Designing a minibinder against ribosomal protein bS6m

Our target was the small ribosomal subunit protein bS6m, from Boreoeutheria.

Target sequence: MPRYELALILKAMQRPETAAALKRTLEALMDRGAVVRGLENLGERTLPYKISAHSQRHTRGGYFLVDFYAPTTTVESMMEHLSRDTDVIRPNIVKHPLTQEIKKCDGIVPVPLEEKLYSTKKKK

Starting binder: QRRAILRELKREYERDPSYRAVRINDDSFFYIGPDGSHAHFVLAANLSSAQRREARRMVRAAFAEYKRRARGERRERAELLEEVLLLMLAPQ

Predicted complex (target, then binder):
Amino acid sequence: MPRYELALILKAMQRPETAAALKRTLEALMDRGAVVRGLENLGERTLPYKISAHSQRHTRGGYFLVDFYAPTTTVESMMEHLSRDTDVIRPNIVKHPLTQEIKKCDGIVPVPLEEKLYSTKKKK
Amino acid sequence: QRRAILRELKREYERDPSYRAVRINDDSFFYIGPDGSHAHFVLAANLSSAQRREARRMVRAAFAEYKRRARGERRERAELLEEVLLLMLAPQ
């Protein structure tokens, strides 16, 4: 199974609502055959620009990374699921950099958080 | 293969003493990062109520230490992560 990274921006909410949104996301991944390797809380931050999602404009959001293994068919299904969740400002799933080869990651520089959240481009 | 992935994950995190392990069984375990800021986990859907109750106790105990030492944003990150894990372990 390929390894992916979900970069997730959630609405700025209170802890119970944020936890519930994360639980829904993790369960949705696992229901689609994913093995969740990890969840990282990157904190609540001011967005680099105002993002309109679900008929609301957002200036702040909670930033999270979910590291998982899944069948390739899971990515599209999961993106559709997240697009319908009104608590999710922006989802982005990319292949994990380390899935390309070397397991001990001494020679591969991690992609900056901004690029993970806002870009799907092929970089140089 | 799922089983091979699980075995590799266990081996990787068992080698790192900075992670706090919460082991329920072969198919359900957590490894909580040094500041409680991230977690690695696999959770089987068929845990018994007794297993869920014990796992929730272990999660609370693991995070109590981190929360006592952490302040400000680090404490808030740990509190959120703990709540997510407890929700995933809630009674069915």

Every structure and binding effect described here was predicted by computer, not measured.

1. The first mutant combined L9->D, in the binder's first helix, with F41->V, in its third strand. L9 had rested against target R37, and F41 against target L26 and V36. Introducing the pair left predicted affinity about unchanged. D9 formed a salt bridge with target R37 and a hydrogen bond to Y69, while V41 lost the ring's packing but made a backbone hydrogen bond with target R37. Polar gains may have offset a hydrophobic loss. The starting binder remained the parent sequence.

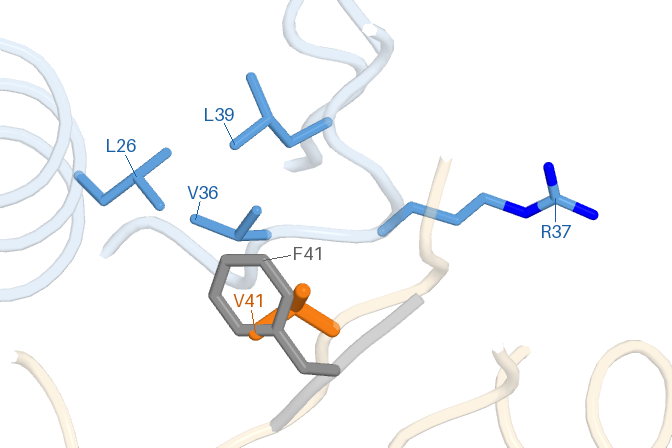
F41->V is shown near target L26, V36, R37 and L39, with the old side chain gray, the new one orange and target residues blue. Throughout, dashed lines are the polar contacts of just the one model drawn; the text counts only contacts that most of the models share.

2. Next came E83->M, in the binder's third helix, where the glutamate had formed a salt bridge with target R15 and touched A19. With this substitution, the binder was predicted to hold the target about as firmly. It shifted its position, and the methionine lay against target R15, P16 and A19, so nonpolar contact perhaps made up for the lost charge pair.

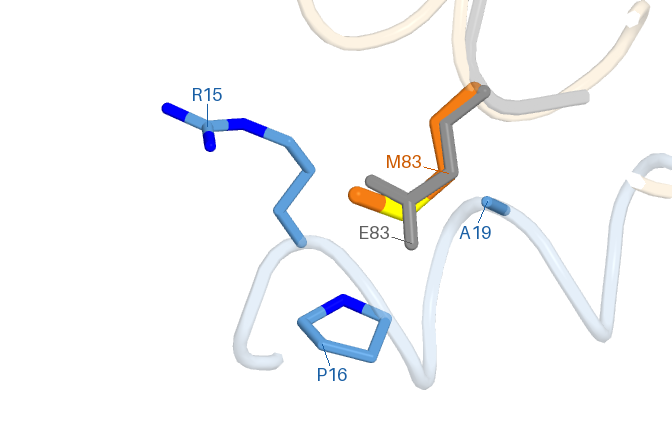
E83->M is shown with target R15, P16 and A19, the parent binder overlaid on the mutant's pose.

3. Farther along that helix, M88->D replaced a side chain that had nestled against target K23, L26 and M30. As a result, computed affinity decreased. The aspartate only grazed K23 and M30 and no longer reached L26. A short, charged group was probably a poor match for this largely greasy patch, even with a lysine nearby.

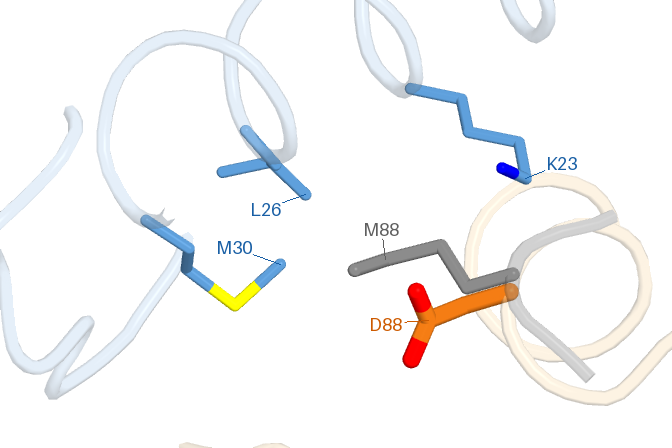
M88->D is shown beside target K23, L26 and M30.

4. Back in the first helix, Y13->R replaced a tyrosine that had hydrogen-bonded to target R37. Bearing this substitution, the binder bound with much the same predicted strength. The new arginine put positive charge close to target R37. Elsewhere, contacts with target E40 and N41 disappeared, while binder L6 met target V35 and binder F41 gained a backbone hydrogen bond with target V36. These changes may have balanced out.

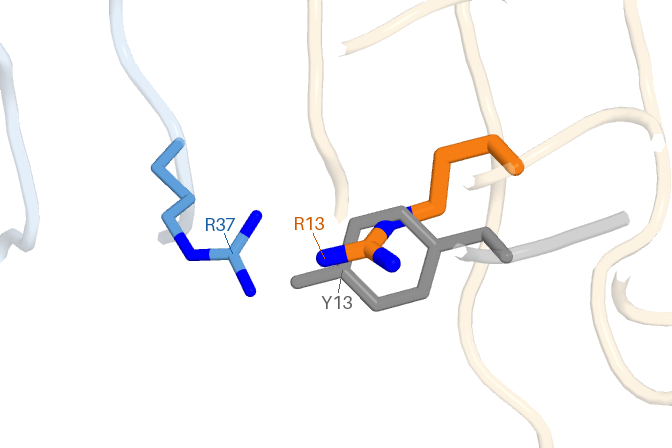
Y13->R is shown next to target R37.

5. Then we come to V84->Q, in the third helix, where the valine had sat against target A19 and L22. Introducing it into the binder sharply decreased modelled affinity. The glutamine kept contact with L22 but lost A19, and binder L80 also came away from target L22. Most likely, a longer, polar side chain was costly to bury here and disturbed its neighbor's fit.

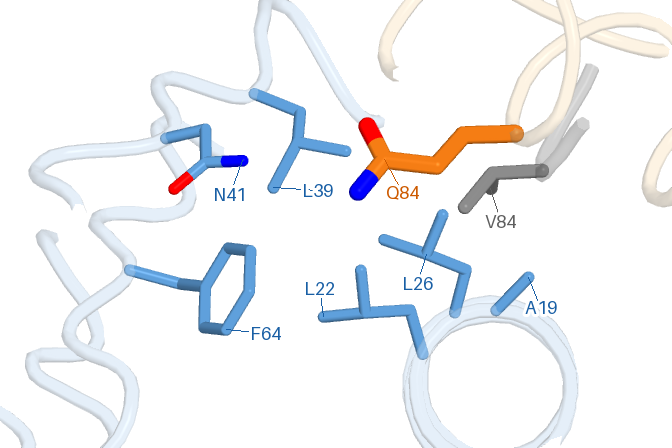
V84->Q is shown among target A19, L22, L26, L39, N41 and F64.

6. This mutant paired V42->S, in the third strand, with E79->F, in the third helix. V42 had only brushed target V35 and V36, whereas E79 had lain against target R15 in a salt bridge. With both substitutions, the binder was predicted to hold the target far less firmly. It could not be placed reliably on the target, so there were no new contacts to interpret. Losing the salt bridge or destabilizing the strand might have been responsible, but neither substitution was tried alone.

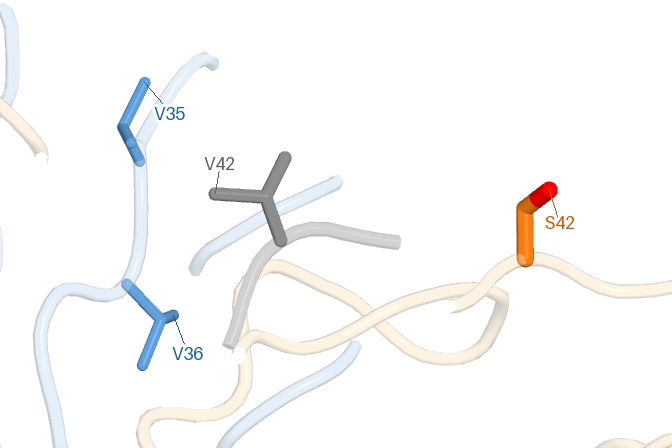
V42->S is shown near target V35 and V36, with the mutant overlaid on the parent's pose.

7. In the first helix, E12->Q removed the charge from a residue that had formed a salt bridge with target R37. After this substitution, predicted affinity held roughly steady. The glutamine hydrogen-bonded to the same arginine, suggesting that a neutral polar partner was enough there. The parent sequence was still the starting binder.

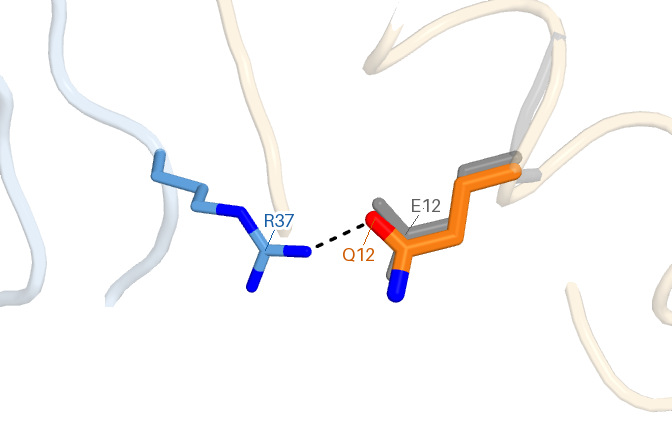
E12->Q is shown with target R37.

8. Nearby, L9->I exchanged the leucine resting on target R37 for its isomer. Bearing this substitution, the binder was expected to bind more strongly, and the mutant became the parent sequence. The isoleucine rested on that same arginine, so the contacts did not explain the gain. Branching closer to the backbone may have offered a better local fit.

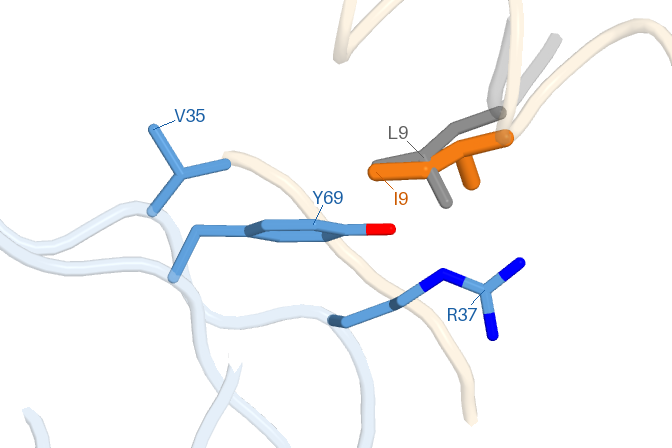
L9->I is shown near target V35, R37 and Y69.

9. On that background, L85->F enlarged a third-helix residue that had made no lasting contact with the target. Introducing it increased the binder's predicted affinity, and F85 joined I9 in the parent sequence. The ring made only glancing contact with target L39. Meanwhile, binder F41 gained contact with target G38, and binder R2 left target V35. With so little direct contact, the benefit may have come from how the helix settled against the rest of the binder.

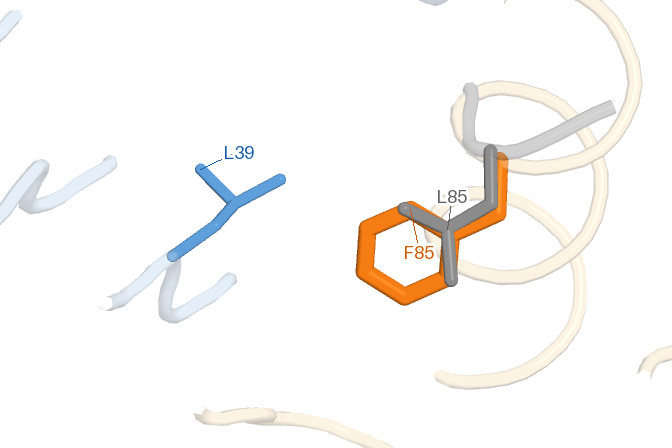
L85->F is shown beside target L39.

10. In a binder loop, A45->R put a long, charged side chain where alanine had had no consistent target partner. With this substitution, the modelled binder held the target about as firmly. The arginine lay against target M30, hydrogen-bonded to its backbone and formed a salt bridge with D31. Why no gain? Perhaps immobilizing a flexible side chain and stripping away its water cost as much as those contacts returned. The alanine stayed.

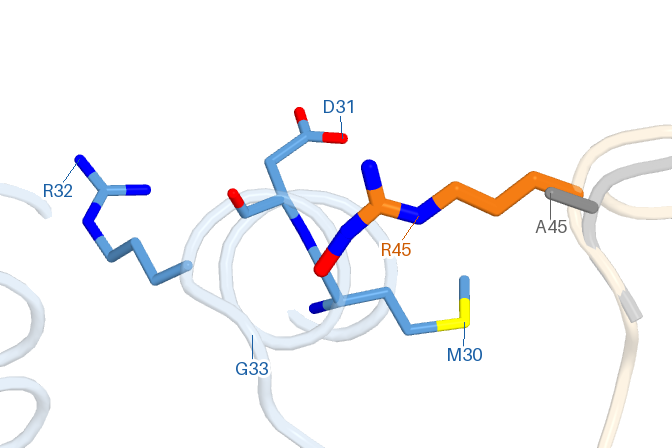
A45->R is shown with target M30, D31, R32 and G33.

11. Returning to the third strand, we have F41->I. In the parent sequence, the phenylalanine had touched target L26, V36 and G38 and shared a backbone hydrogen bond with R37. As a result of the substitution, computed affinity fell. Of those partners, isoleucine kept only V36, and binder E8 lost a hydrogen bond to target Y69. The broad ring probably filled this space better. Valine had been tolerated here in mutant 1, but in an earlier background and alongside L9->D, which may have compensated.

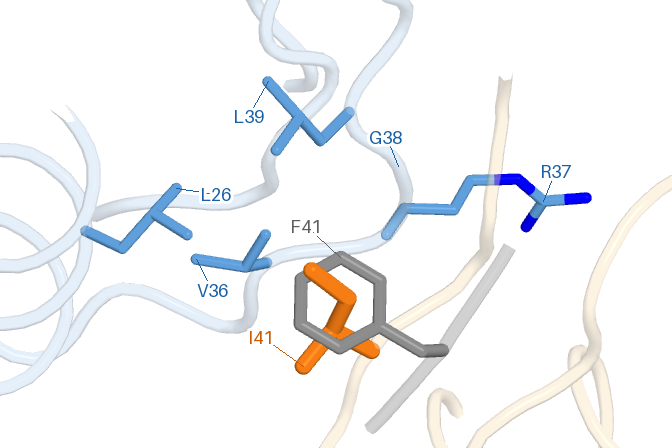
F41->I is shown among target L26, V36, R37, G38 and L39.

12. In the loop before that strand, S37->T added a methyl group to a residue whose backbone had hydrogen-bonded with that of target N41. Bearing this substitution, the binder bound with essentially unchanged predicted strength. The bond persisted, as one might expect of an interaction that needs no side chain, and binder R77 moved a hydrogen bond from the backbone of target L42 to that of N41. The parent sequence kept its serine.

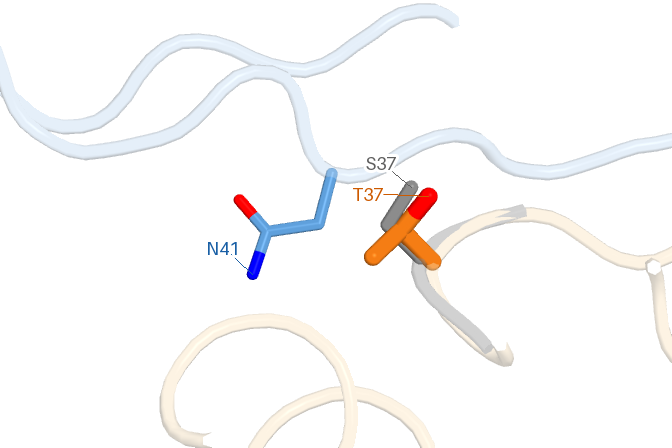
S37->T is shown next to target N41.

13. The third-helix substitutions R77->V and V84->W came together. R77 had stretched along target N41, L42 and G43, hydrogen-bonding to N41 and the backbone of L42, while V84 had touched target A19 and L22. Introducing both decreased predicted affinity. V77 retained only its contacts with target N41. W84 reached target L22, K23, L26 and L39 but lost A19, and binder L80 again parted from target L22. The lost arginine contacts, crowding by tryptophan, or both could have accounted for the decline.

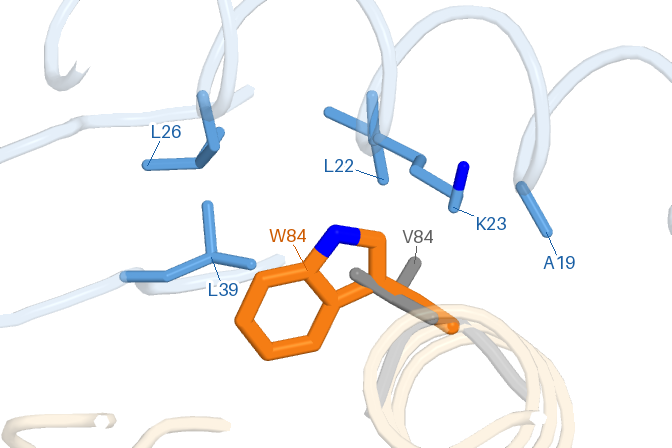
V84->W is shown among target A19, L22, K23, L26 and L39.

14. E83->M then reappeared, now in the parent sequence carrying I9 and F85, where the glutamate had simply leaned on target A19. With this substitution, the binder was predicted to hold the target just about as firmly. Methionine once more covered target R15, P16 and A19. This position seemed to accept either a charged or a nonpolar side chain, and the glutamate was retained.

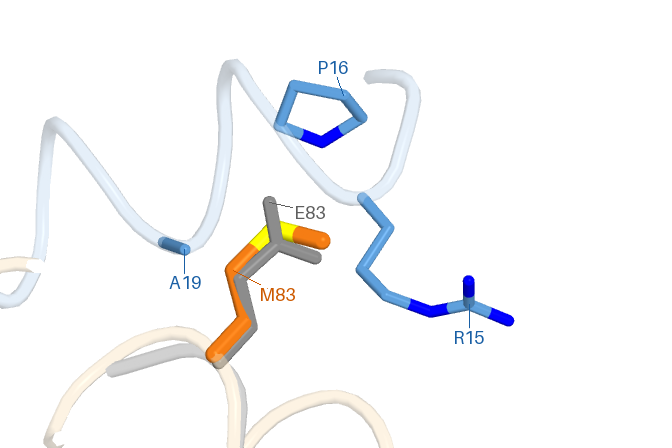
E83->M is shown beside target R15, P16 and A19.

15. The next mutant combined I5->F, in the first helix, with F41->I. I5 had touched target Y69, and F41 had lain against target L26, V36 and G38, with a backbone bond to R37. As a result of the pair, modelled affinity dropped steeply. F5 touched target M1 and Y69, while I41 touched target V36 and L39 and kept the backbone bond. Binder I9 moved from target R37 to Y69, and binder E8 lost its hydrogen bond to that tyrosine. Since F41->I alone had cost less, the ring at position 5 probably added to the harm in this combination, perhaps by displacing the first helix.

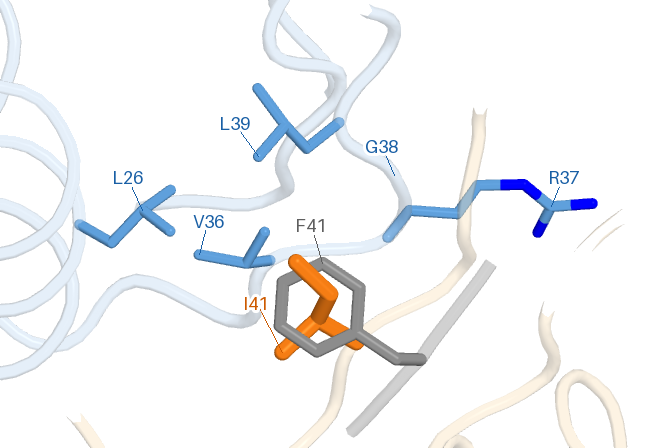
F41->I is shown with target L26, V36, R37, G38 and L39.

16. S37->T returned, this time with V42->A in the third strand. S37 had made its backbone bond with target N41, and V42 had only skimmed target V36. Bearing both substitutions, the binder was predicted to bind more strongly, and both entered the parent sequence. T37 kept the bond, while A42 had no persistent target contact. Binder R2 regained target V35, and binder R77 again switched a hydrogen bond from target L42 to N41. Because S37->T alone had made little difference, the gain pointed to V42->A, by itself or together with threonine. A smaller residue may have let the binder settle more comfortably.

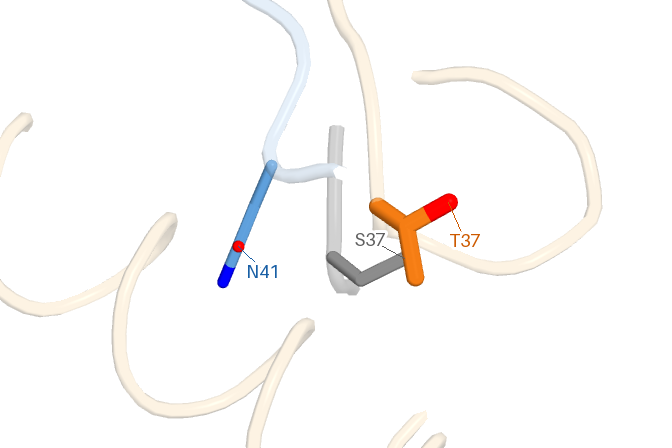
S37->T is shown beside target N41.

17. In the third helix, F85->M replaced the ring that had lightly touched target L39. Introducing it decreased the binder's computed affinity, so phenylalanine stayed. The methionine found no stable target partner, and binder M88 lost target K23, although binder F41 gained target L26. Since both leucine and methionine fared less well here, a rigid, bulky ring may have helped to position the residues around it.

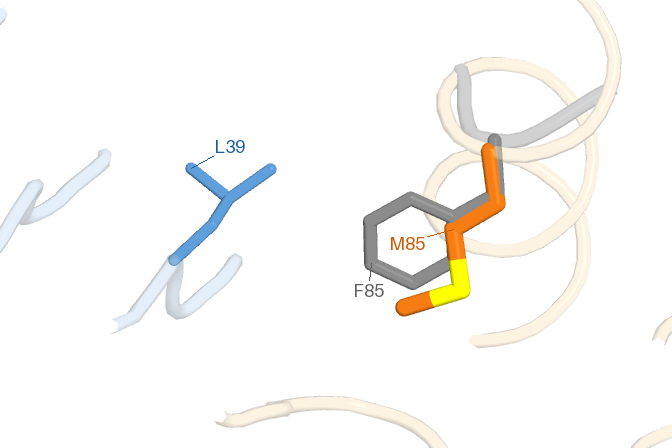
F85->M is shown near target L39.

The best design overall was therefore mutant 16, carrying L9->I, S37->T, V42->A and L85->F. It was predicted to bind far better than the starting binder, and its interface was modelled with confidence.

Final binder: QRRAILREIKREYERDPSYRAVRINDDSFFYIGPDGTHAHFALAANLSSAQRREARRMVRAAFAEYKRRARGERRERAELLEEVFLLMLAPQ

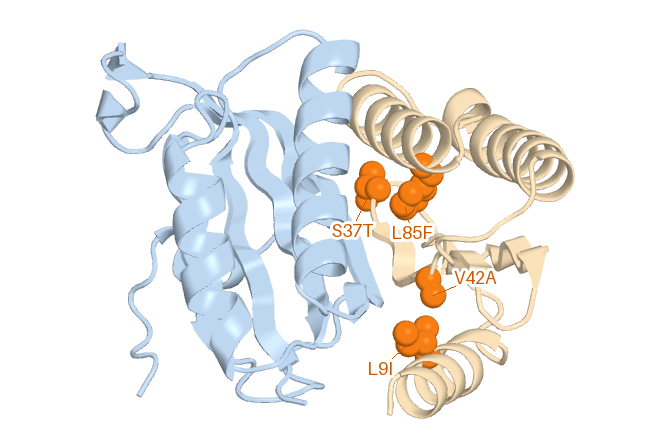
The whole final complex is shown with the target pale blue, the binder pale orange and the side chains that differ from the start as orange spheres.

So what did this target want from a binder? The predictions favored a hydrophobic face on the third helix, with binder L80, L81, V84, L87 and M88 covering the target surface around A19, L22, K23, L26 and L39. A compact nonpolar side chain suited position 84, and a longer one suited 88. Beside that face, binder E79 and E83 paired with target R15, though the charge at 83 was dispensable, and binder R77 lay along target N41 to G43. Mutants that replaced R77 or E79 fared worse, but each carried another substitution.

The predictions also favored backbone pairing of binder T37, A39 and F41 with target N41, L39 and R37, respectively, preferably with an aromatic ring at binder position 41. Facing the side chain of target R37, they preferred isoleucine to leucine at position 9 and accepted glutamate or glutamine at 12. Residues that scarcely met the target mattered too: phenylalanine at 85, and alanine at 42 in the company of T37.

The things to avoid, on these predictions, were polar or charged groups at binder positions 84 and 88, and giving up the ring at 85 or 41, especially the latter together with extra bulk at 5. Added polar contacts at the rim, like those of binder R45, brought no predicted benefit.